A binder for the co-chaperone DjlA N-terminal domain-containing protein from Donghicola faces a problem of mixed chemistry. The largely helical site exposes valine, isoleucine, methionine and tyrosine among acidic and basic side chains, so nonpolar surface must be covered without stranding charges away from water or a partner.

Target sequence: MFASLKTLFAAPADAAPTYDSRTAVAALLVRAAKSEGTYSYDEIRAIDRSLARHFGLNVIEAMKLRAEGEKLERAEIDPQSMITAIRDALDPEERFGVLSGLWEVVLTSDTRTRGLDELLNSARRGFGIRRAESQIAREHALASM

Starting design, a helical minibinder of 92 residues: DEDDEDEEEFLARVEREFENHYAEFKKAFKKAKNGKDKKDNKKTFADLFARFAEFIYDFYYEAAEKGIDLKDAFNDLLDDFIDAIEEEEDDQ

Folding the sequences together gives this model.
């Protein structure tokens, strides 16, 4: 129990971006939410739920990880670079989970922008996920909502 | 508005609620140090985290309704809360 809070604070400490696959996933989800233009509290809640599920975090740990992802996203990290880094750091099952998290952000929105569609497709391709498998990830996201 | 909180008063109320939740966590840490039932402790902390998250989301939505953007302030308060919890964990 107590180790989970210490693990949360063990994330990279310096102000310069230090790559961490968990922070990179959070930043990608934040980028997707901001592609809608408003970055609503409903999207923040969806990101937190996705991070908690994907990394086995309690909701407070997920909120902290999302806040770190927000810092990284504001540093203008190129989504293609982040997608590649995530692909290289995560195994196929973990990459599927990230894509399912992206679908959850998409499905939280009432609208689907061209920018969000492009980001989702770029992530799918970069993770090596076929269109049929991406539809399964979408169904997993729906089931979790 | 005669019933309306200004932003400083709203934030002060949020800070008091952080303190209230911290007191619940502190009580749970004390009980966990004295108890041997790890399954009950895990459920207790899971319930506390869920309630704390609900409080944060409730205040997010209340802030949005009032036109107050508290995202950065909540992140700062969360950092302070985690620091305090971590100190409590290390207290023996």
């Amino acid at each position: 129990m107590f180790a989970s809070l210490k693990t949360l604070f063990a994330a990279p400490a310096d102000a310069a971006p230090t790559y961490d696959s968990r922070t990179a996933v959070a930043a990608l989800l934040v980028r997707a939410a901001k592609s809608e233009g408003t970055y609503s509290y409903d999207e923040i809640r969806a990101i937190d739920r996705s991070l908690a599920r994907h990394f086995g975090l309690n909701v407070i740990e997920a909120m902290k990880l999302r806040a770190e992802g927000e810092k990284l996203e504001r540093a203008e990290i190129d989504p293609q670079s982040m997608i590649t880094a995530i692909r290289d750091a995560l195994d196929p099952e973990e990459r599927f989970g990230v894509l399912s998290g992206l679908w959850e952000v998409v499905l939280t929105s009432d609208t689907r922008t061209r920018g969000l569609d492009e980001l989702l497709n770029s992530a799918r391709r970069g993770f090596g996920i076929r269109r049929a498998e991406s539809q399964i990830a979408r169904e997993h996201a729906l089931a979790s909502m | 508005d005669e019933d309306d909180e200004d932003e400083e008063e709203f934030l002060a109320r949020v800070e008091r609620e952080f303190e209230n939740h911290y007191a619940e966590f502190k009580k749970a840490f004390k009980k966990a140090k004295n108890g041997k039932d790890k399954k009950d402790n895990k459920k207790t902390f899971a319930d506390l985290f869920a309630r704390f998250a609900e409080f944060i989301y409730d205040f997010y939505y209340e802030a949005a309704e009032k036109g107050i953007d508290l995202k950065d302030a909540f992140n700062d308060l969360l950092d302070d809360f985690i620091d305090a919890i971590e100190e409590e964990e290390d207290d023996q």

All structures and outcomes here are computed estimates of the interface, untested by experiment. Each mutant is made from, and compared with, the working design, the best one so far. Residues belong to the binder unless marked as the target's.

The first mutant combines F49L, A64E and E89Q, and computed binding goes up. On helix 2, F49 lay against target I60, whereas leucine also reaches target L8, F9 and N58, perhaps fitting this mostly nonpolar patch better than a flat ring. E64 keeps alanine's contact with target Y41, while Q89 on helix 3 leaves target L5 and only grazes target S4. The swaps share the credit and are all carried forward.

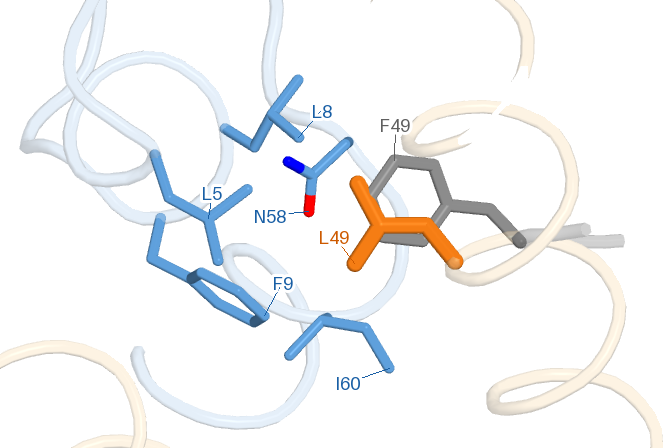
F49L beside target L5, L8, F9, N58 and I60, with the old side chain gray, the new one orange and target residues blue. In every panel, a dashed line is a polar contact in that particular model; a bond that most other predictions lack is treated as absent in the text.

With A32S, K33W and Y60L, the modelled interaction gets stronger. Positions 32 and 33, on helix 1, make no lasting target contact. L60 stays on target Y41 but gives up tyrosine's contact with target I44 and its hydrogen bond to target R66. The binder shifts, bringing Y57, E64 and L78 against target Y41, S40 and I60, respectively, so the smaller side chain may let its neighbours settle. This becomes the working design.

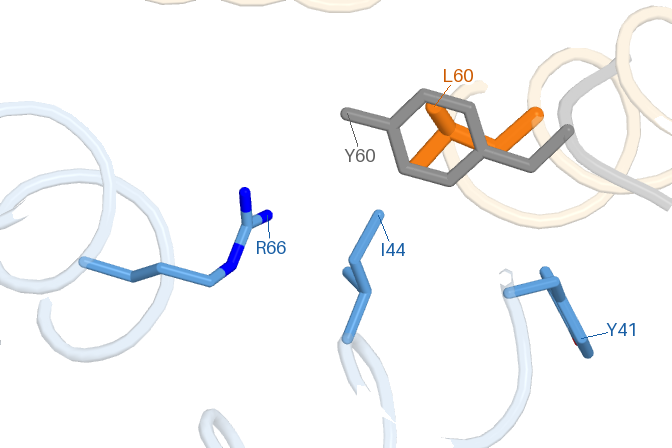
Y60L with target Y41, I44 and R66.

For I56L, Y57S and D80E, the predicted effect is strongly negative, and the binder can no longer be placed reliably. I56 had touched target M63, and D80 had no regular partner. Y57 had rested against target Y41, R45, D48, V59 and M63, hydrogen bonding to that aspartate. Serine retains a hydroxyl but is probably too short to do this work.

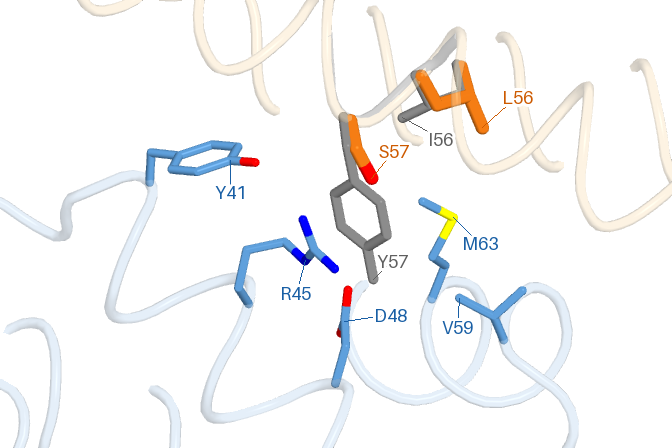
Y57S and I56L, overlaid on the earlier pose, near target D48, V59 and M63.

Y57N, E64F and D79I send computed binding far down, leaving the binding mode uncertain. Each removes a side chain with a polar link: Y57 to target D48, E64 to the backbone of target Y41, and D79, through a salt bridge, to target K64. Any of these losses could matter.

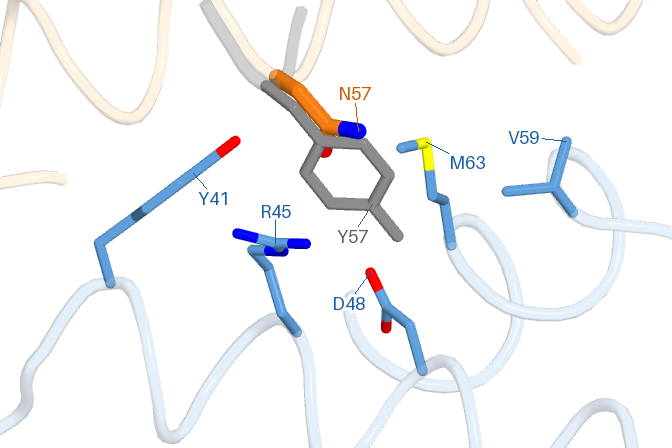
Y57N among target Y41, R45, D48, V59 and M63.

When A53L, Y57H and Y61L are combined, the modelled interaction gets much weaker. No dependable complex emerges. Leucine may crowd the space where A53 met target V59 and M63, histidine lacks the reach of Y57, and position 61 loses the ring that lay on target Y41.

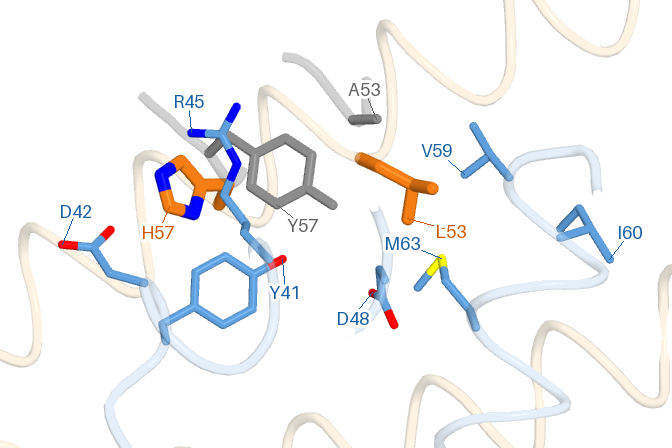
Y57H and A53L with target R45, D48, V59 and M63.

The mutant L60Y, E64M, D83W has a large negative predicted effect. Y60 touches target R66 instead of Y41. M64 meets target S40 and I44 but cannot supply glutamate's hydrogen bond to the target backbone, and W83 finds no partner. N75 also loses its hydrogen bond to target E70, suggesting that the disturbance spreads to helix 3.

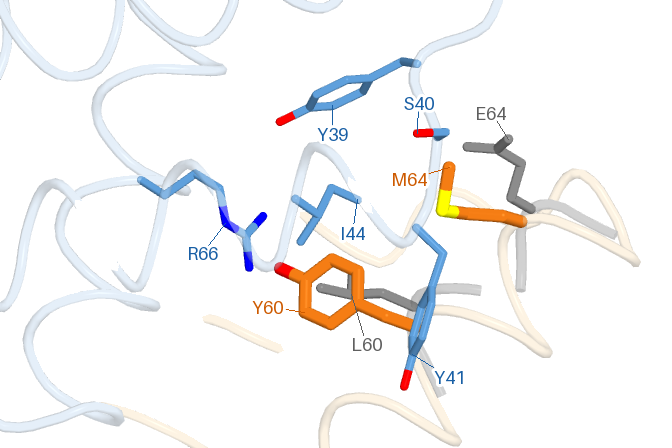
E64M and L60Y near target S40, Y41, I44 and R66, with the old binder overlaid on the new pose.

After L49I and I82L, computed binding goes down. I49 still touches target I60, but L82 exchanges target I60 and K64 for F9, and the binder moves. A new salt bridge from E86 to target K6 does not compensate. Both swaps exchange isomers, which implicates side-chain shape.

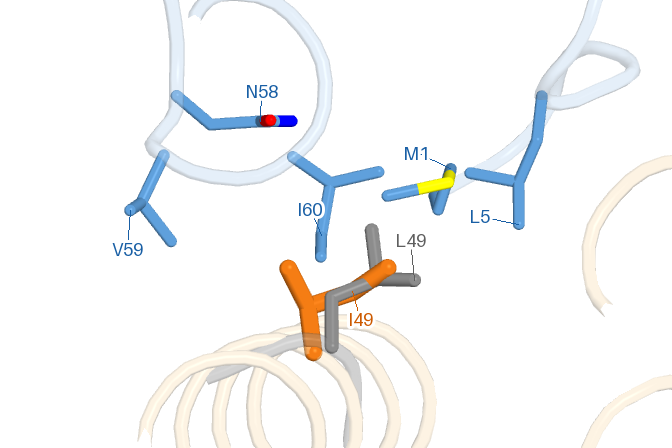
L49I near target N58, V59 and I60, with the old binder overlaid on the new pose.

Y57W, N75Y and I82E make the modelled interaction far weaker, with no trustworthy placement. Tryptophan lacks the hydroxyl suited to target D48, tyrosine may be too long to replace N75 beside target A67 and E70, and glutamate puts charge where I82 covered target I60.

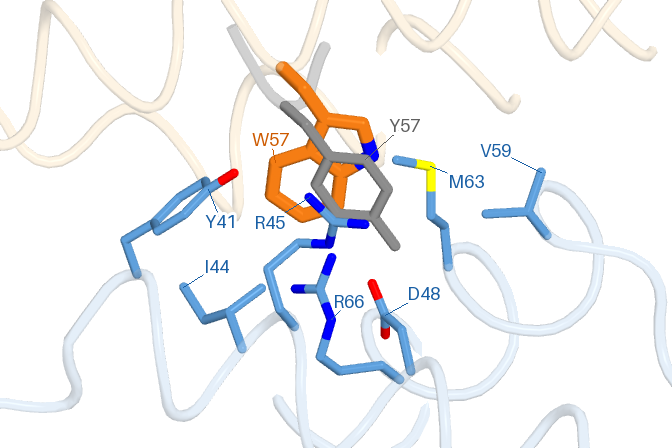
Y57W, overlaid on the earlier pose, among target R45, D48, V59 and M63.

Pairing L60F with E64F drives computed binding sharply down. Both old residues touched target Y41. The new geometry is unresolved, but the rings may crowd that tyrosine, and phenylalanine cannot replace the hydrogen bond from E64.

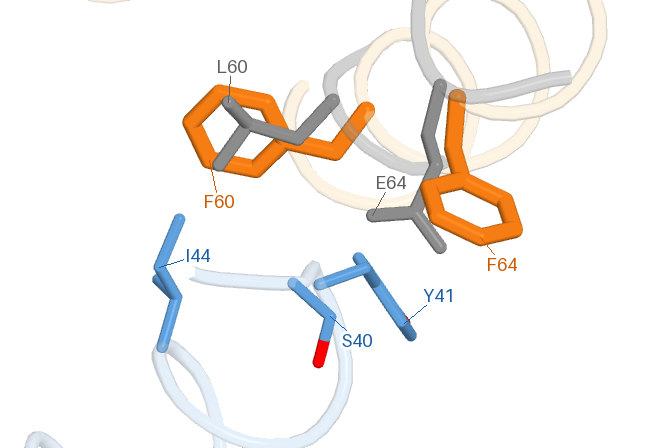
E64F and L60F, overlaid on the earlier pose, beside target S40, Y41 and I44.

The predicted effect of Y57N, L60Y and K71H is heavily negative. Without a reliable complex, only the old contacts offer clues: the Y57 bond to target D48 is removed, bulk returns beside target Y41, and histidine replaces a long chain that lay on target Y39 and I44.

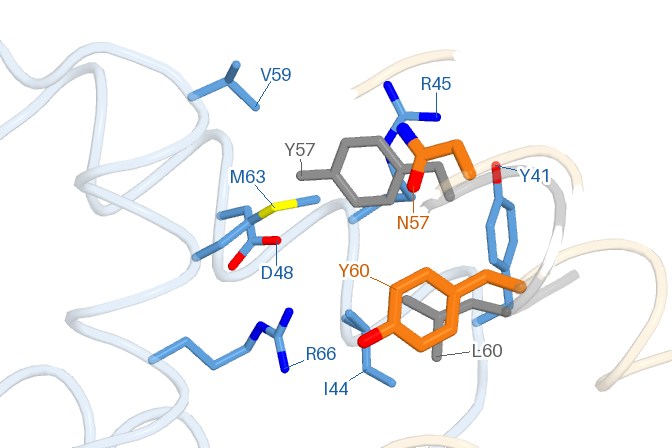
Y57N and L60Y, overlaid on the earlier pose, with target Y41, D48, M63 and R66.

With A53F, D72E and A84I, the modelled interaction weakens greatly, and the binder has no settled position. Like leucine earlier, phenylalanine may be too large to replace A53 against target V59 and M63. However, D72E also lengthens the salt-bridge partner of target R74, and A84I could act indirectly from outside the interface.

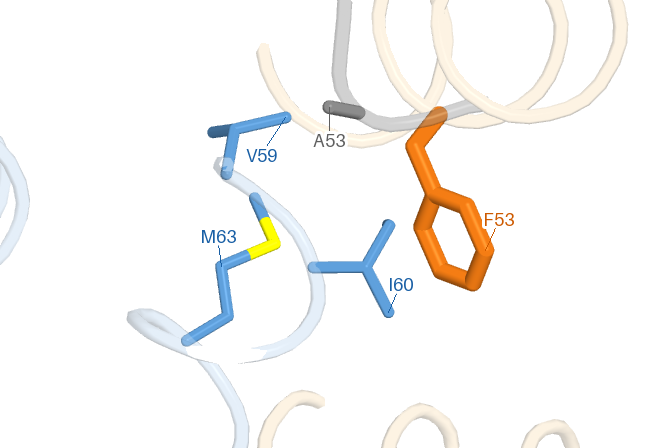
A53F, overlaid on the earlier pose, facing target V59, I60 and M63.

F18S, A84L and Q92A take computed binding steeply down. None of these positions holds a target contact before or after, yet the binder shifts and D72 loses its salt bridge to target R74. The contacts explain little here; altered packing within the binder is one possibility.

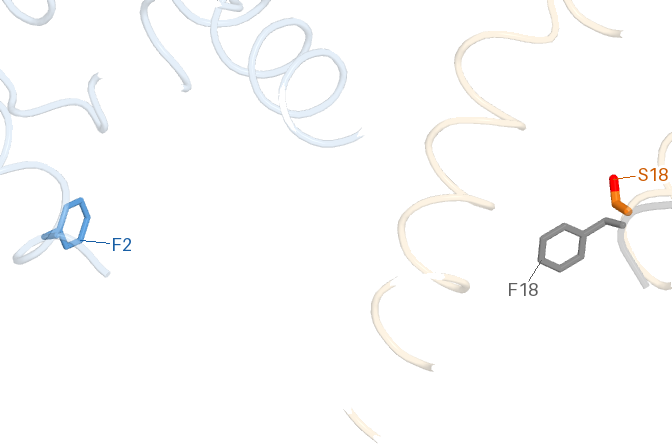
F18S with target F2.

For A46L and K71L, the predicted effect is positive. L46 reaches target N58, which alanine did not. L71 keeps lysine's contacts with target Y39 and I44, suggesting that a hydrocarbon chain suffices there. As the binder shifts, F45 meets target L5, F81 meets target I60, and D90 forms a salt bridge with target K6. Both swaps join the working design, unchanged until now since the second mutant.

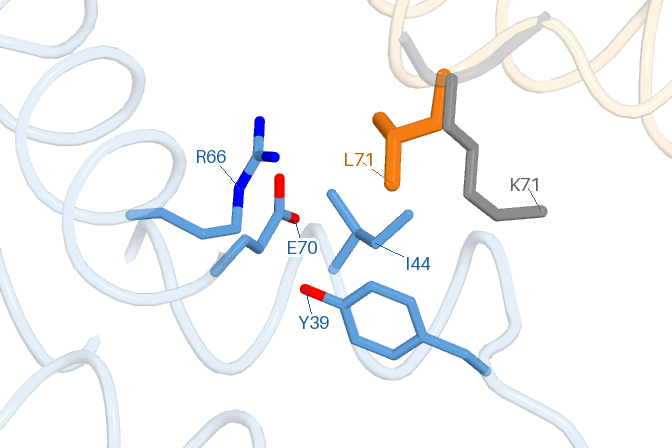
K71L near target Y39, I44, R66 and E70, with the old binder overlaid on the new pose.

Introducing L60Y and F81M leaves the modelled interaction much weaker. M81 still touches target I60, but Y60 lies on target I44 instead of Y41. E64 also stops packing against target Y41, while L46 and A53 part from target N58 and M63, respectively. A ring at position 60 again seems to unseat helix 2, and neither swap is kept.

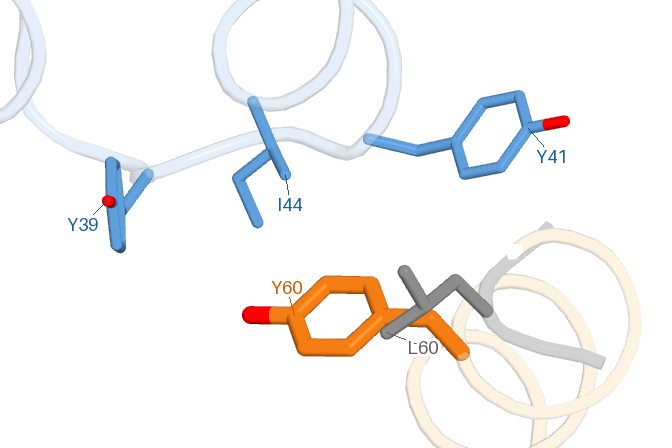
L60Y beside target Y39, Y41 and I44.

With Y57R, N75Y and I82L, computed binding goes down markedly, and no arrangement is credible. Arginine could in principle pair with target D48, but it would bring positive charge near target R45 and forfeit the ring against target V59 and M63. The other swaps replace the partners of target E70 and I60, so the cause remains ambiguous.

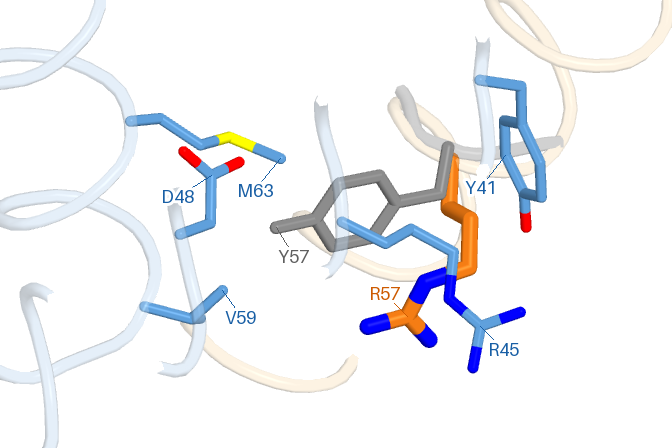
Y57R, overlaid on the earlier pose, among target R45, D48, V59 and M63.

I56L, I85V and E88L make the modelled interaction stronger. L56 remains on target M63, V85 loses isoleucine's contact with target L5, and position 88 stays off the interface. L60, F74 and E86 gain contacts with target I44, M63 and K6, respectively, while F45, A53 and Y57 lose those with target L5, M63 and Y41. This trade offers no single explanation, though it suggests that I56L was not the main liability when it accompanied Y57S. All three swaps are kept.

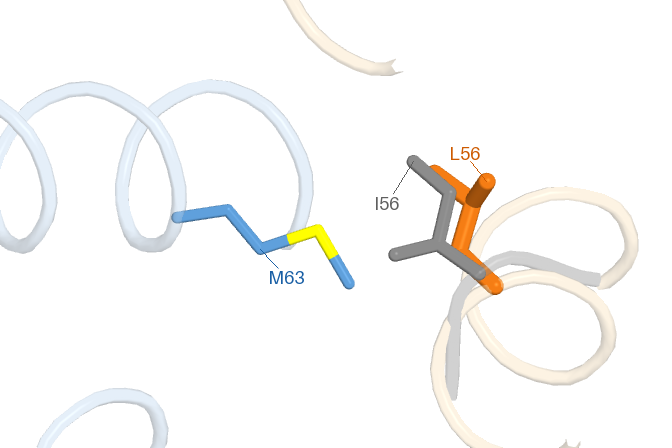
I56L against target M63.

This mutant is the best design overall, with predicted binding far stronger than at the start. It carries A32S, K33W, A46L, F49L, I56L, Y60L, A64E, K71L, I85V, E88L and E89Q.

Final sequence: DEDDEDEEEFLARVEREFENHYAEFKKAFKKSWNGKDKKDNKKTFLDLLARFAEFLYDFLYEAEEKGIDLLDAFNDLLDDFIDAVEELQDDQ

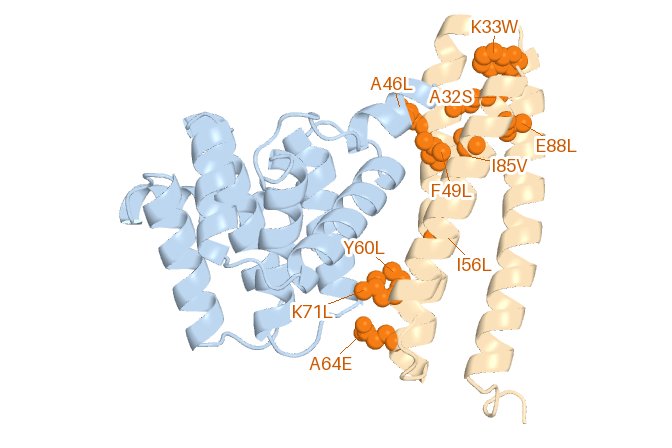
The final complex, with the target pale blue, the binder pale orange and side chains that differ from the start as orange spheres.

The predictions favor a nonpolar face on helices 2 and 3 covering target V59, I60 and M63, built from a small A53, aliphatic L49, L56, L78 and I82, and aromatic F74 and F81. Beside it they favor tyrosine at 57, combining a packing ring with a hydrogen bond to target D48, and leucines at 60 and 71 around target Y39, Y41 and I44. At the rim, the preferred model has hydrogen bonds from E64 to the target Y41 backbone and from N75 to target E70, with salt bridges from E54, D79 and E86 to target R45, K64 and K6, respectively.

Because the swaps come in groups, each positional preference is an inference. Within that limit, the predictions argue against replacing Y57 or I82, enlarging A53, placing a ring at 60 or 75, or making position 64 large and nonpolar.